The target is a bacterial ribonuclease HI family protein: MHADGASRGNPGEAGGGAVISDSQGRTLKELKVYLGMASNNVAEYRAAILALEKALEMGAKRVNLFLDSELVVRQLRGEYRVREPHLKSLHQKAREVLNRFSQYSILRIPREENRRADQLANEAIDQKIKD

Our starting binder is a nanobody, numbered sequentially along its chain: EVQLLESGGGLVQPGGSLRLSCAASGRTFGIYAMAWFRQAPGKERELVSEIFRGESPDYADSVKGRFTISRDNSKNTLYLQMNSLKPEDTAVYYCNALDRPRGRAVAYWGQGTLVTVSS

Structure prediction before any mutation:
């Protein structure tokens, strides 16, 4: 599954997007959510948590999570320490959800490989602003 | 569908060397990244090294200067040269490849090859 957060400022209007796919890359579910005011890193974490929680709800037991943020990937892999307090709570929540899967992997992808998740995040912001 | 087959694992003494291979076979749509991960008993799977098409290789701090990742572009084969092996390198080593069968990243994993570093 793919997840991305978008923010129009740091902090700014933020959205989360996710694409849940089967093992062949076929789309099963697309998600988008308006996140309110958030930093880029907060938006990325919240989008990842959204995707993981939905995959768990759908009965997934094994998950590959694709992210384009090197910082978030390395933090979720345990390679980087999480120093910021607000990211610590999100990191802890993401780790708790991850531990509910029988197996998981966090995989970095280039930004151009995450376009649909980015699109969904921006659509959530755009739809909220029009309201 | 891509299949990954690791080979080259085994038992080696501290200070020794091993070379791991990972052959990708089956239908591919342009594998753009390959990596080695490892998992020791009771530990989480960790990245060892990765290489994206058109980029320099990247290494975990614990293996820098001792391990070298390389890729044979003509055969979609990944190698890991492991030198100056230490007991903490003992783990199952997994090959990972990223392909785009439907324009979206899909991860493929091998079954793993065991490396034991012990006197």
């Amino acid at each position: 599954m793919h997840a991305d957060g978008a923010s129009r400022g740091n902090p700014g209007e933020a959205g989360g997007g996710a694409v849940i796919s089967d093992s062949q890359g076929r789309t099963l579910k697309e998600l988008k959510v308006y996140l309110g005011m958030a930093s880029n890193n907060v938006a990325e974490y919240r989008a990842a948590i959204l995707a993981l929680e939905k995959a768990l709800e759908m009965g997934a037991k094994r998950v590959n999570l694709f992210l384009d943020s090197e910082l978030v990937v390395r933090q979720l892999r345990g390679e980087y320490r999480v120093r910021e307090p607000h990211l610590k709570s999100l990191h802890q929540k993401a780790r708790e959800v991850l531990n509910r899967f029988s197996q998981y992997s966090i995989l970095r992808i280039p930004r151009e490989e995450n376009r649909r998740a980015d699109q969904l995040a921006n659509e959530a912001i755009d739809q909220k602003i029009k309201d | 569908e891509v299949q990954l087959l690791e080979s080259g694992g085994g038992l080696v003494q501290p200070g020794g060397s091993l070379r791991l291979s990972c052959a990708a076979s089956g239908r591919t749509f342009g594998i753009y990244a390959m990596a080695w991960f490892r998992q020791a008993p009771g530990k989480e799977r960790e990245l060892v090294s990765e290489i994206f098409r058109g980029e320099s290789p990247d290494y975990a701090d614990s293996v820098k200067g001792r391990f070298t990742i390389s890729r044979d572009n003509s055969k979609n084969t990944l190698y890991l040269q492991m030198n100056s092996l230490k007991p903490e390198d003992t783990a199952v080593y997994y090959c990972n490849a990223l392909d785009r069968p439907r324009g979206r990243a899909v991860a493929y994993w091998g079954q793993g090859t065991l490396v034991t570093v012990s006197s």

Every structure and binding effect here is a computed prediction, not a measurement.

## Step 1: Positions 55 and 107

We begin with p.Glu55Arg in the binder's CDR2 loop and p.Ala107Pro in CDR3. Glu55 grazes target Arg108, and Ala107 rests on target Phe66. The predicted effect on binding: strongly unfavorable. No reliable pose emerges to show why, and the starting design remains our reference, the design to beat.

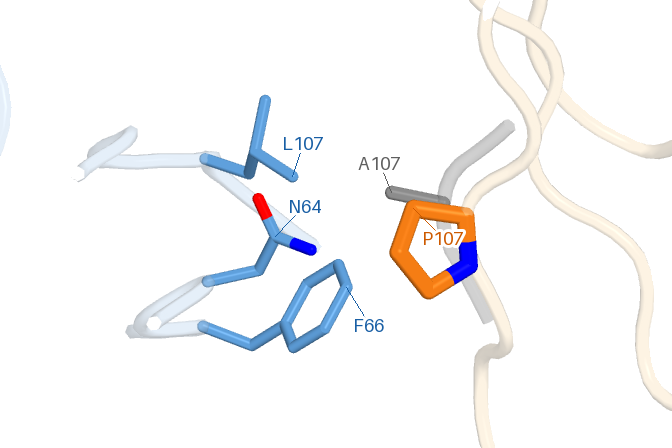
Here is p.Ala107Pro, old side chain gray and new orange, with target Asn64, Phe66 and Leu107 in blue. In every panel, a dashed line is a polar contact in that particular model; the description keeps to bonds found in a majority of the models.

## Step 2: Position 32

In CDR1, p.Tyr32Phe alters a ring lying against target Pro110 and Glu113. With it applied, binding is presumably enhanced, so this becomes the reference. Phe32 still meets Glu113. The hydroxyl seems dispensable, though the contacts don't explain the gain.

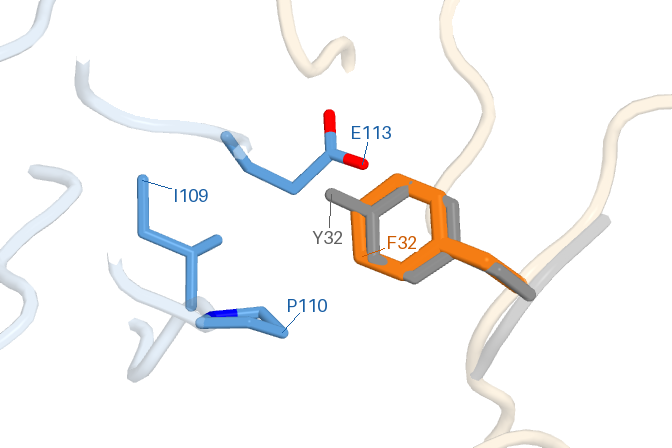
We see p.Tyr32Phe beside target Ile109, Pro110 and Glu113.

## Step 3: Position 32 again

Next, p.Phe32Val swaps that ring on target Glu113 for a small branched side chain. When it is introduced, the predicted complex is far weaker. The binder cannot be placed with confidence, perhaps because valine lacks the ring's reach and flat face. We keep Phe32.

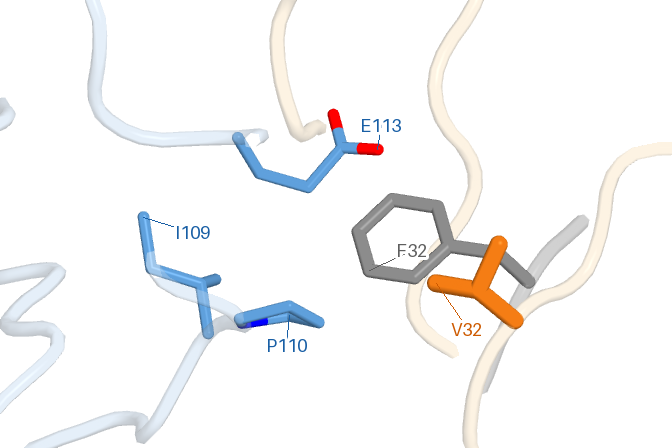
This is p.Phe32Val, with target Ile109, Pro110 and Glu113.

## Step 4: Positions 52, 100 and 105

Now take p.Phe52Gln, p.Arg100Ile and p.Ala105Asp. In CDR2, Phe52 covers target Arg108 and Pro110. In CDR3, Arg100 forms a salt bridge with target Glu113, and Ala105 touches target Phe66. The computed verdict: strongly unfavorable, so the reference stands. There is no dependable pose, but losing a salt bridge and putting a charge against an aromatic ring are both plausible costs.

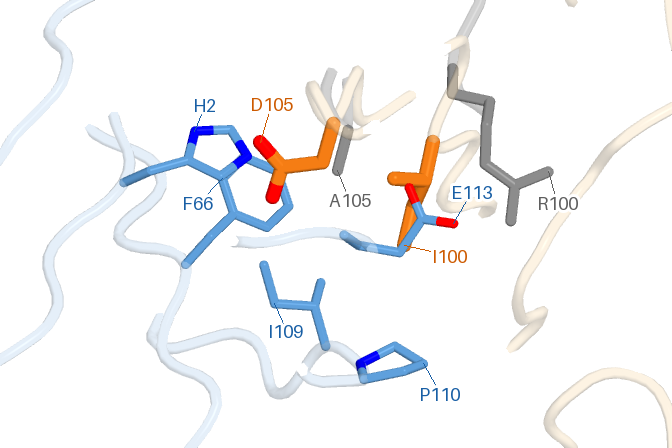
Laid onto the earlier pose, p.Ala105Asp and p.Arg100Ile appear with target His2, Phe66 and Glu113.

## Step 5: Positions 32, 102 and 104

This step combines p.Phe32Lys, beside target Glu113, with p.Arg102Ile and p.Arg104Asn in CDR3. Arg102 hydrogen-bonds to the target's Gln24 backbone and lies against its like-charged Arg26. Arg104 stretches over target His2 and Val19 and hydrogen-bonds to Thr27. With all three applied, predicted binding is reduced, and we keep none.

Lys32 finds no steady partner. Ile102 meets target Gly25 and Arg26, while Asn104 bonds to target Gly25 and Thr27 but leaves His2 and Val19. The new contacts apparently fail to repay the lost packing.

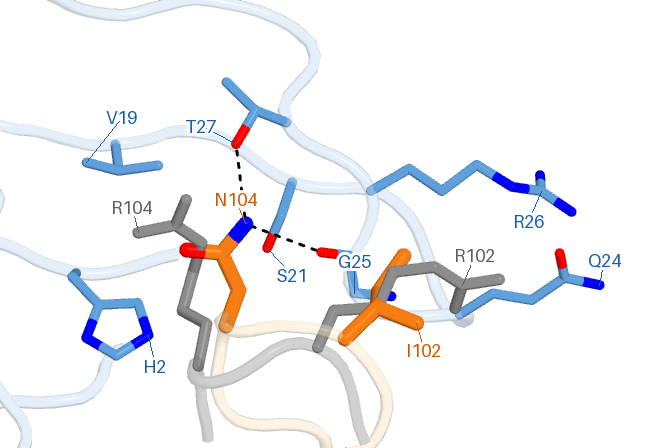
Here p.Arg104Asn and p.Arg102Ile appear with target His2, Val19 and Gln24 through Thr27.

## Step 6: Position 107

We return to p.Ala107Pro, alone this time, where alanine touches target Asn64 and Phe66. When it is introduced, the modelled complex is weaker, so alanine stays. Proline adds contact with target Leu107, but the binder's framework Trp109 loses its hydrogen bond to Asn64 and its packing against target Ser105. The rigid proline may be displacing its neighbor.

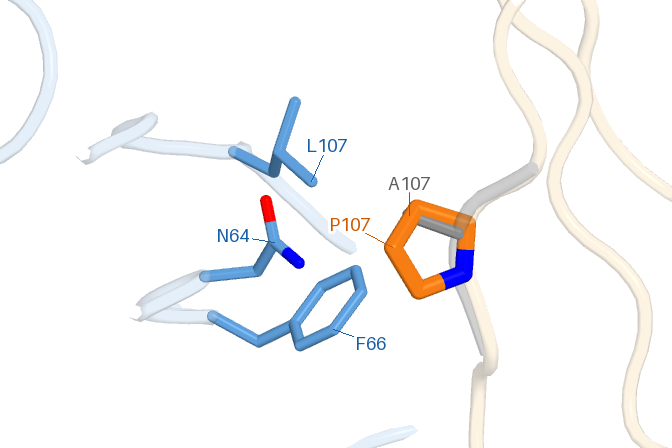
We see p.Ala107Pro among target Asn64, Phe66 and Leu107.

## Step 7: Position 104

The substitution p.Arg104Lys exchanges one long, positive side chain for another over target His2, Val19 and Thr27. The predicted effect: essentially none, and the reference is unchanged. Lysine preserves those contacts and adds a hydrogen bond to the target's Gly25 backbone. Either hydrocarbon stem can probably do the same packing job.

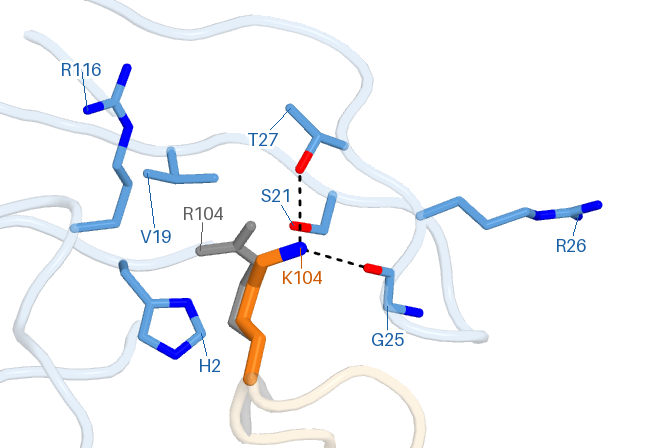
This is p.Arg104Lys, with target His2, Val19, Gly25 and Thr27.

## Step 8: Positions 52, 98 and 99

Consider p.Phe52His with p.Leu98Ile and p.Asp99Ala in CDR3. Phe52 lies on target Arg108 and Pro110, Leu98 touches target Phe66, and Asp99 has no stable contact. With these applied, binding is presumably enhanced, and all three enter the reference.

Ile98 now spans target Phe66, Leu107 and Ile109, so its branching may suit this hydrophobic patch. His52 stays against Arg108, which gains a salt bridge from binder Glu55, and Ala99 remains without a partner. We cannot credit any one substitution.

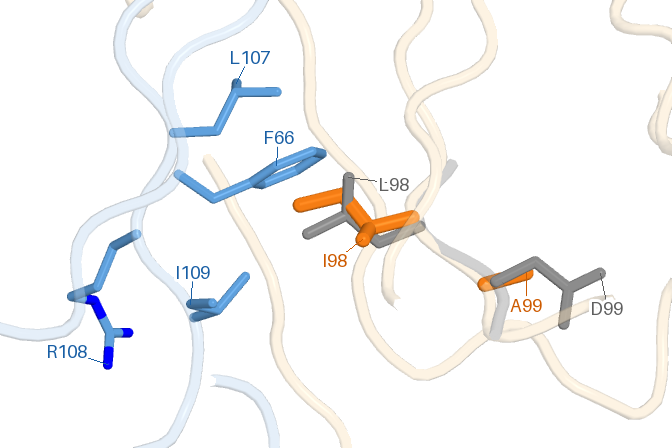
Here are p.Leu98Ile and p.Asp99Ala, with target Phe66, Leu107 and Ile109.

## Step 9: Positions 32, 98 and 102

Next come p.Phe32Tyr, p.Ile98Pro and p.Arg102Gly. Phe32 currently touches target Ile109, Pro110 and Glu113, Ile98 covers the hydrophobic patch, and Arg102 leans on target Arg26. When these are introduced, the complex is expected to be far weaker, and we discard them. No convincing pose is found. Proline restricts a backbone and glycine loosens it, so CDR3 may lose its shape.

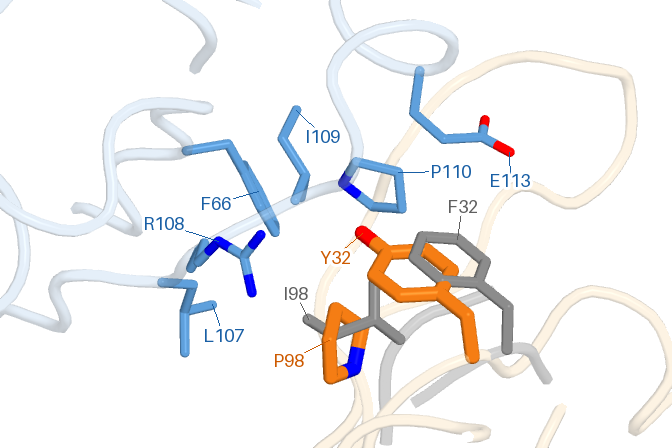
We see p.Phe32Tyr and p.Ile98Pro with target Phe66, Leu107, Ile109 and Glu113.

## Step 10: Positions 55, 96 and 104

Here we have p.Glu55Asp, p.Asn96His and p.Arg104Ser. Glu55 pairs with target Arg108, Asn96 in CDR3 brushes target Leu107, and Arg104 engages target His2, Val19, Gly25 and Thr27. The modelled result: strongly unfavorable, so the reference holds.

Asp55 loses the salt bridge, and Ser104 touches only Gly25. His96 settles against Leu107, while binder Ile98 loses that contact. Shortened reach and crowding could both contribute.

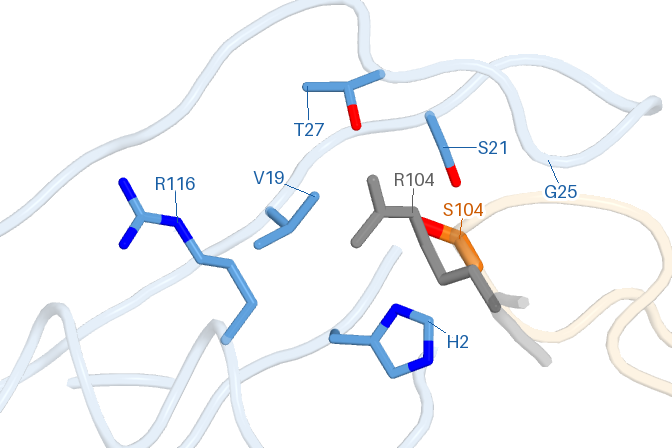
This is p.Arg104Ser, with target His2, Val19, Gly25 and Thr27.

## Step 11: Position 104 again

On its own, p.Arg104Asp reverses the charge over target His2, Val19, Gly25 and Thr27. With it applied, computed binding is reduced, and arginine stays. Aspartate merely skims Gly25 and Thr27, and is probably too short and polar to cover His2 and Val19.

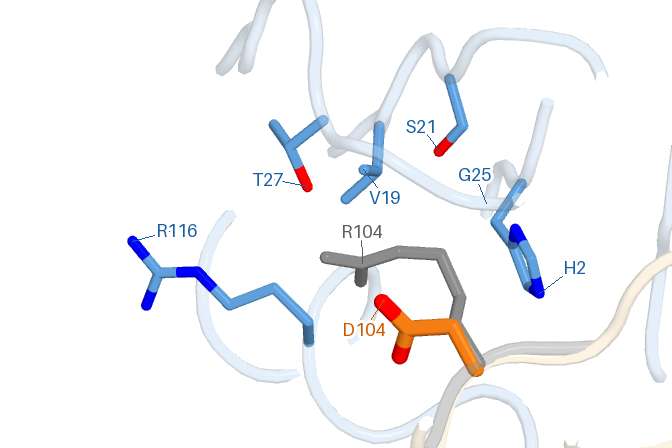
Here p.Arg104Asp appears with target His2, Val19, Gly25 and Thr27.

## Step 12: Positions 52 and 100

Now p.His52Met changes the residue against target Arg108, and p.Arg100Tyr changes the salt-bridge partner of target Glu113. When both are introduced, the predicted complex is far weaker, and neither is kept.

Each new side chain touches the same partner, but tyrosine cannot supply the salt bridge. Binder Phe32 and Ile98 also come away from target Ile109. That charge pair may help seat the loops, though this step doesn't isolate it.

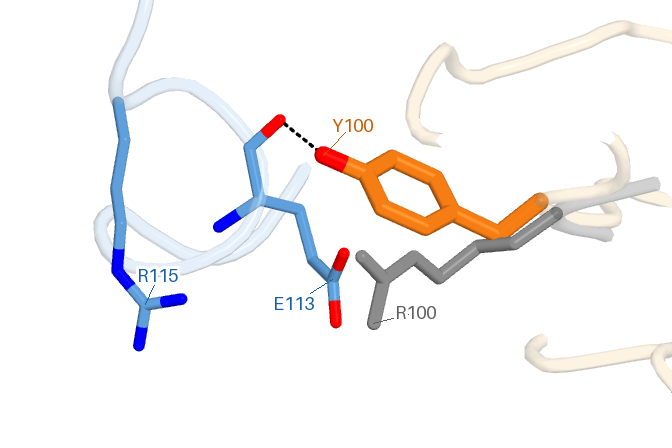
We see p.Arg100Tyr with target Glu113 and Arg115.

## Step 13: Positions 32, 102 and 105

Take p.Phe32Lys, p.Arg102Leu and p.Ala105Gln. Phe32 rests on target Ile109, Pro110 and Glu113, Arg102 on target Arg26, and Ala105 on target Phe66. The expected effect on binding: strongly unfavorable, leaving the reference as it is.

Lys32 makes a salt bridge with Glu113, and Gln105 hydrogen-bonds to target His2 and Glu113, while Leu102 hardly reaches the target. Added polar contacts again seem a poor trade for the aromatic ring and Arg102.

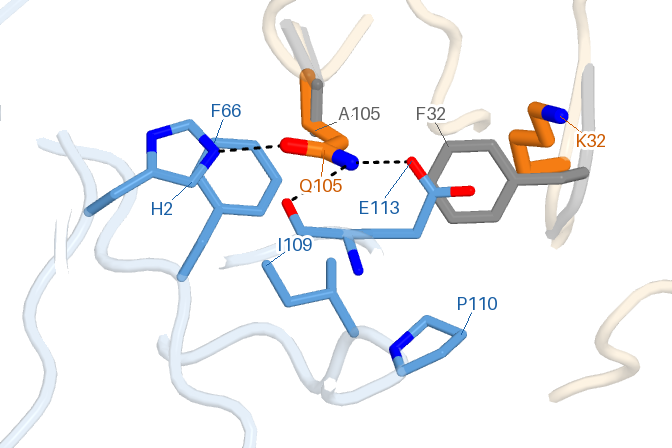
Here are p.Ala105Gln and p.Phe32Lys, with target His2, Phe66, Ile109 and Glu113.

## Step 14: Positions 101 and 104

Within CDR3, p.Pro101Arg joins p.Arg104Leu. Pro101 grazes target Gln24, while Arg104 covers target His2 and Val19 and hydrogen-bonds to Gly25 and Thr27. With both applied, binding is presumably enhanced, giving us a new reference.

Arg101 only brushes Gln24 and Gly25. Leu104 gives up the hydrogen bonds but keeps the packing, and binder Ala105 now touches His2 and bonds to it through its own backbone. This suggests that packing matters more than charge at 104, although removing the proline could also help.

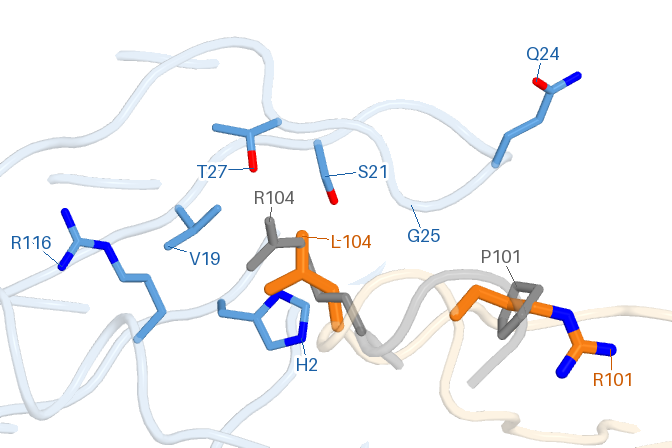
We see p.Arg104Leu and p.Pro101Arg with target His2, Val19, Gln24 and Gly25.

## Step 15: Positions 98 and 105

The pair p.Ile98Ala and p.Ala105Trp moves bulk along CDR3. Ile98 covers target Phe66, Leu107 and Ile109, and Ala105 meets target His2, Phe66 and Ile109. When the pair is introduced, the modelled complex is far weaker, so we drop both.

Ala98 scarcely reaches Phe66. Trp105 keeps alanine's contacts and adds target Glu113, but binder Phe32 loses Ile109 and Glu113. We have probably opened a gap in one place and crowded another.

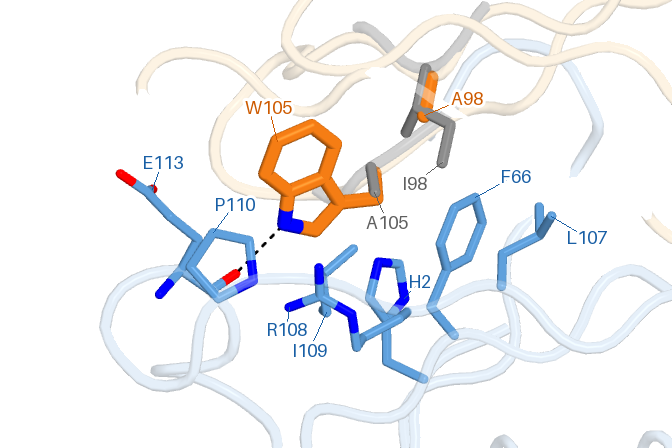
Here p.Ala105Trp and p.Ile98Ala appear with target His2, Phe66, Ile109 and Glu113.

## What this target wants

The best design comes from step 14 and is predicted to bind far better than the start. It carries p.Tyr32Phe, p.Phe52His, p.Leu98Ile, p.Asp99Ala, p.Pro101Arg and p.Arg104Leu.

Its sequence is: EVQLLESGGGLVQPGGSLRLSCAASGRTFGIFAMAWFRQAPGKERELVSEIHRGESPDYADSVKGRFTISRDNSKNTLYLQMNSLKPEDTAVYYCNAIARRRGLAVAYWGQGTLVTVSS

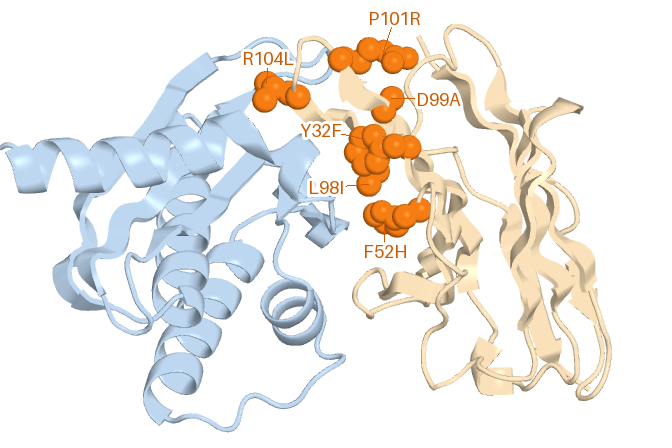
The whole final complex shows the target in pale blue, the binder in pale orange and the changed side chains as orange spheres.

The predictions favor a fitted, largely hydrophobic center on the binder. That means phenylalanine at 32 against target Ile109, Pro110 and Glu113, and isoleucine at 98 across target Phe66, Leu107 and Ile109. They favor enough hydrocarbon at 104 to cover target His2 and Val19, and small alanines at 105 and 107.

Around that center, the best design pairs binder Arg100 with target Glu113, sets binder Glu50, His52 and Glu55 against target Arg108, and holds binder Arg102 by target Gln24 and Arg26. Binder Phe37 and Trp109 cover target Leu107, while binder Glu44 and Asp58 pair with target Arg95 and Arg74, respectively, though these four and Glu50 are never varied.

Single substitutions argue against valine at 32, aspartate at 104 and proline at 107. Less directly, the combined steps argue against lysine at 32, proline or alanine at 98, bulk or charge at 105, and breaking the salt bridges at 55 and 100. Overall, the predictions favor preserving close packing over adding polar contacts at its expense.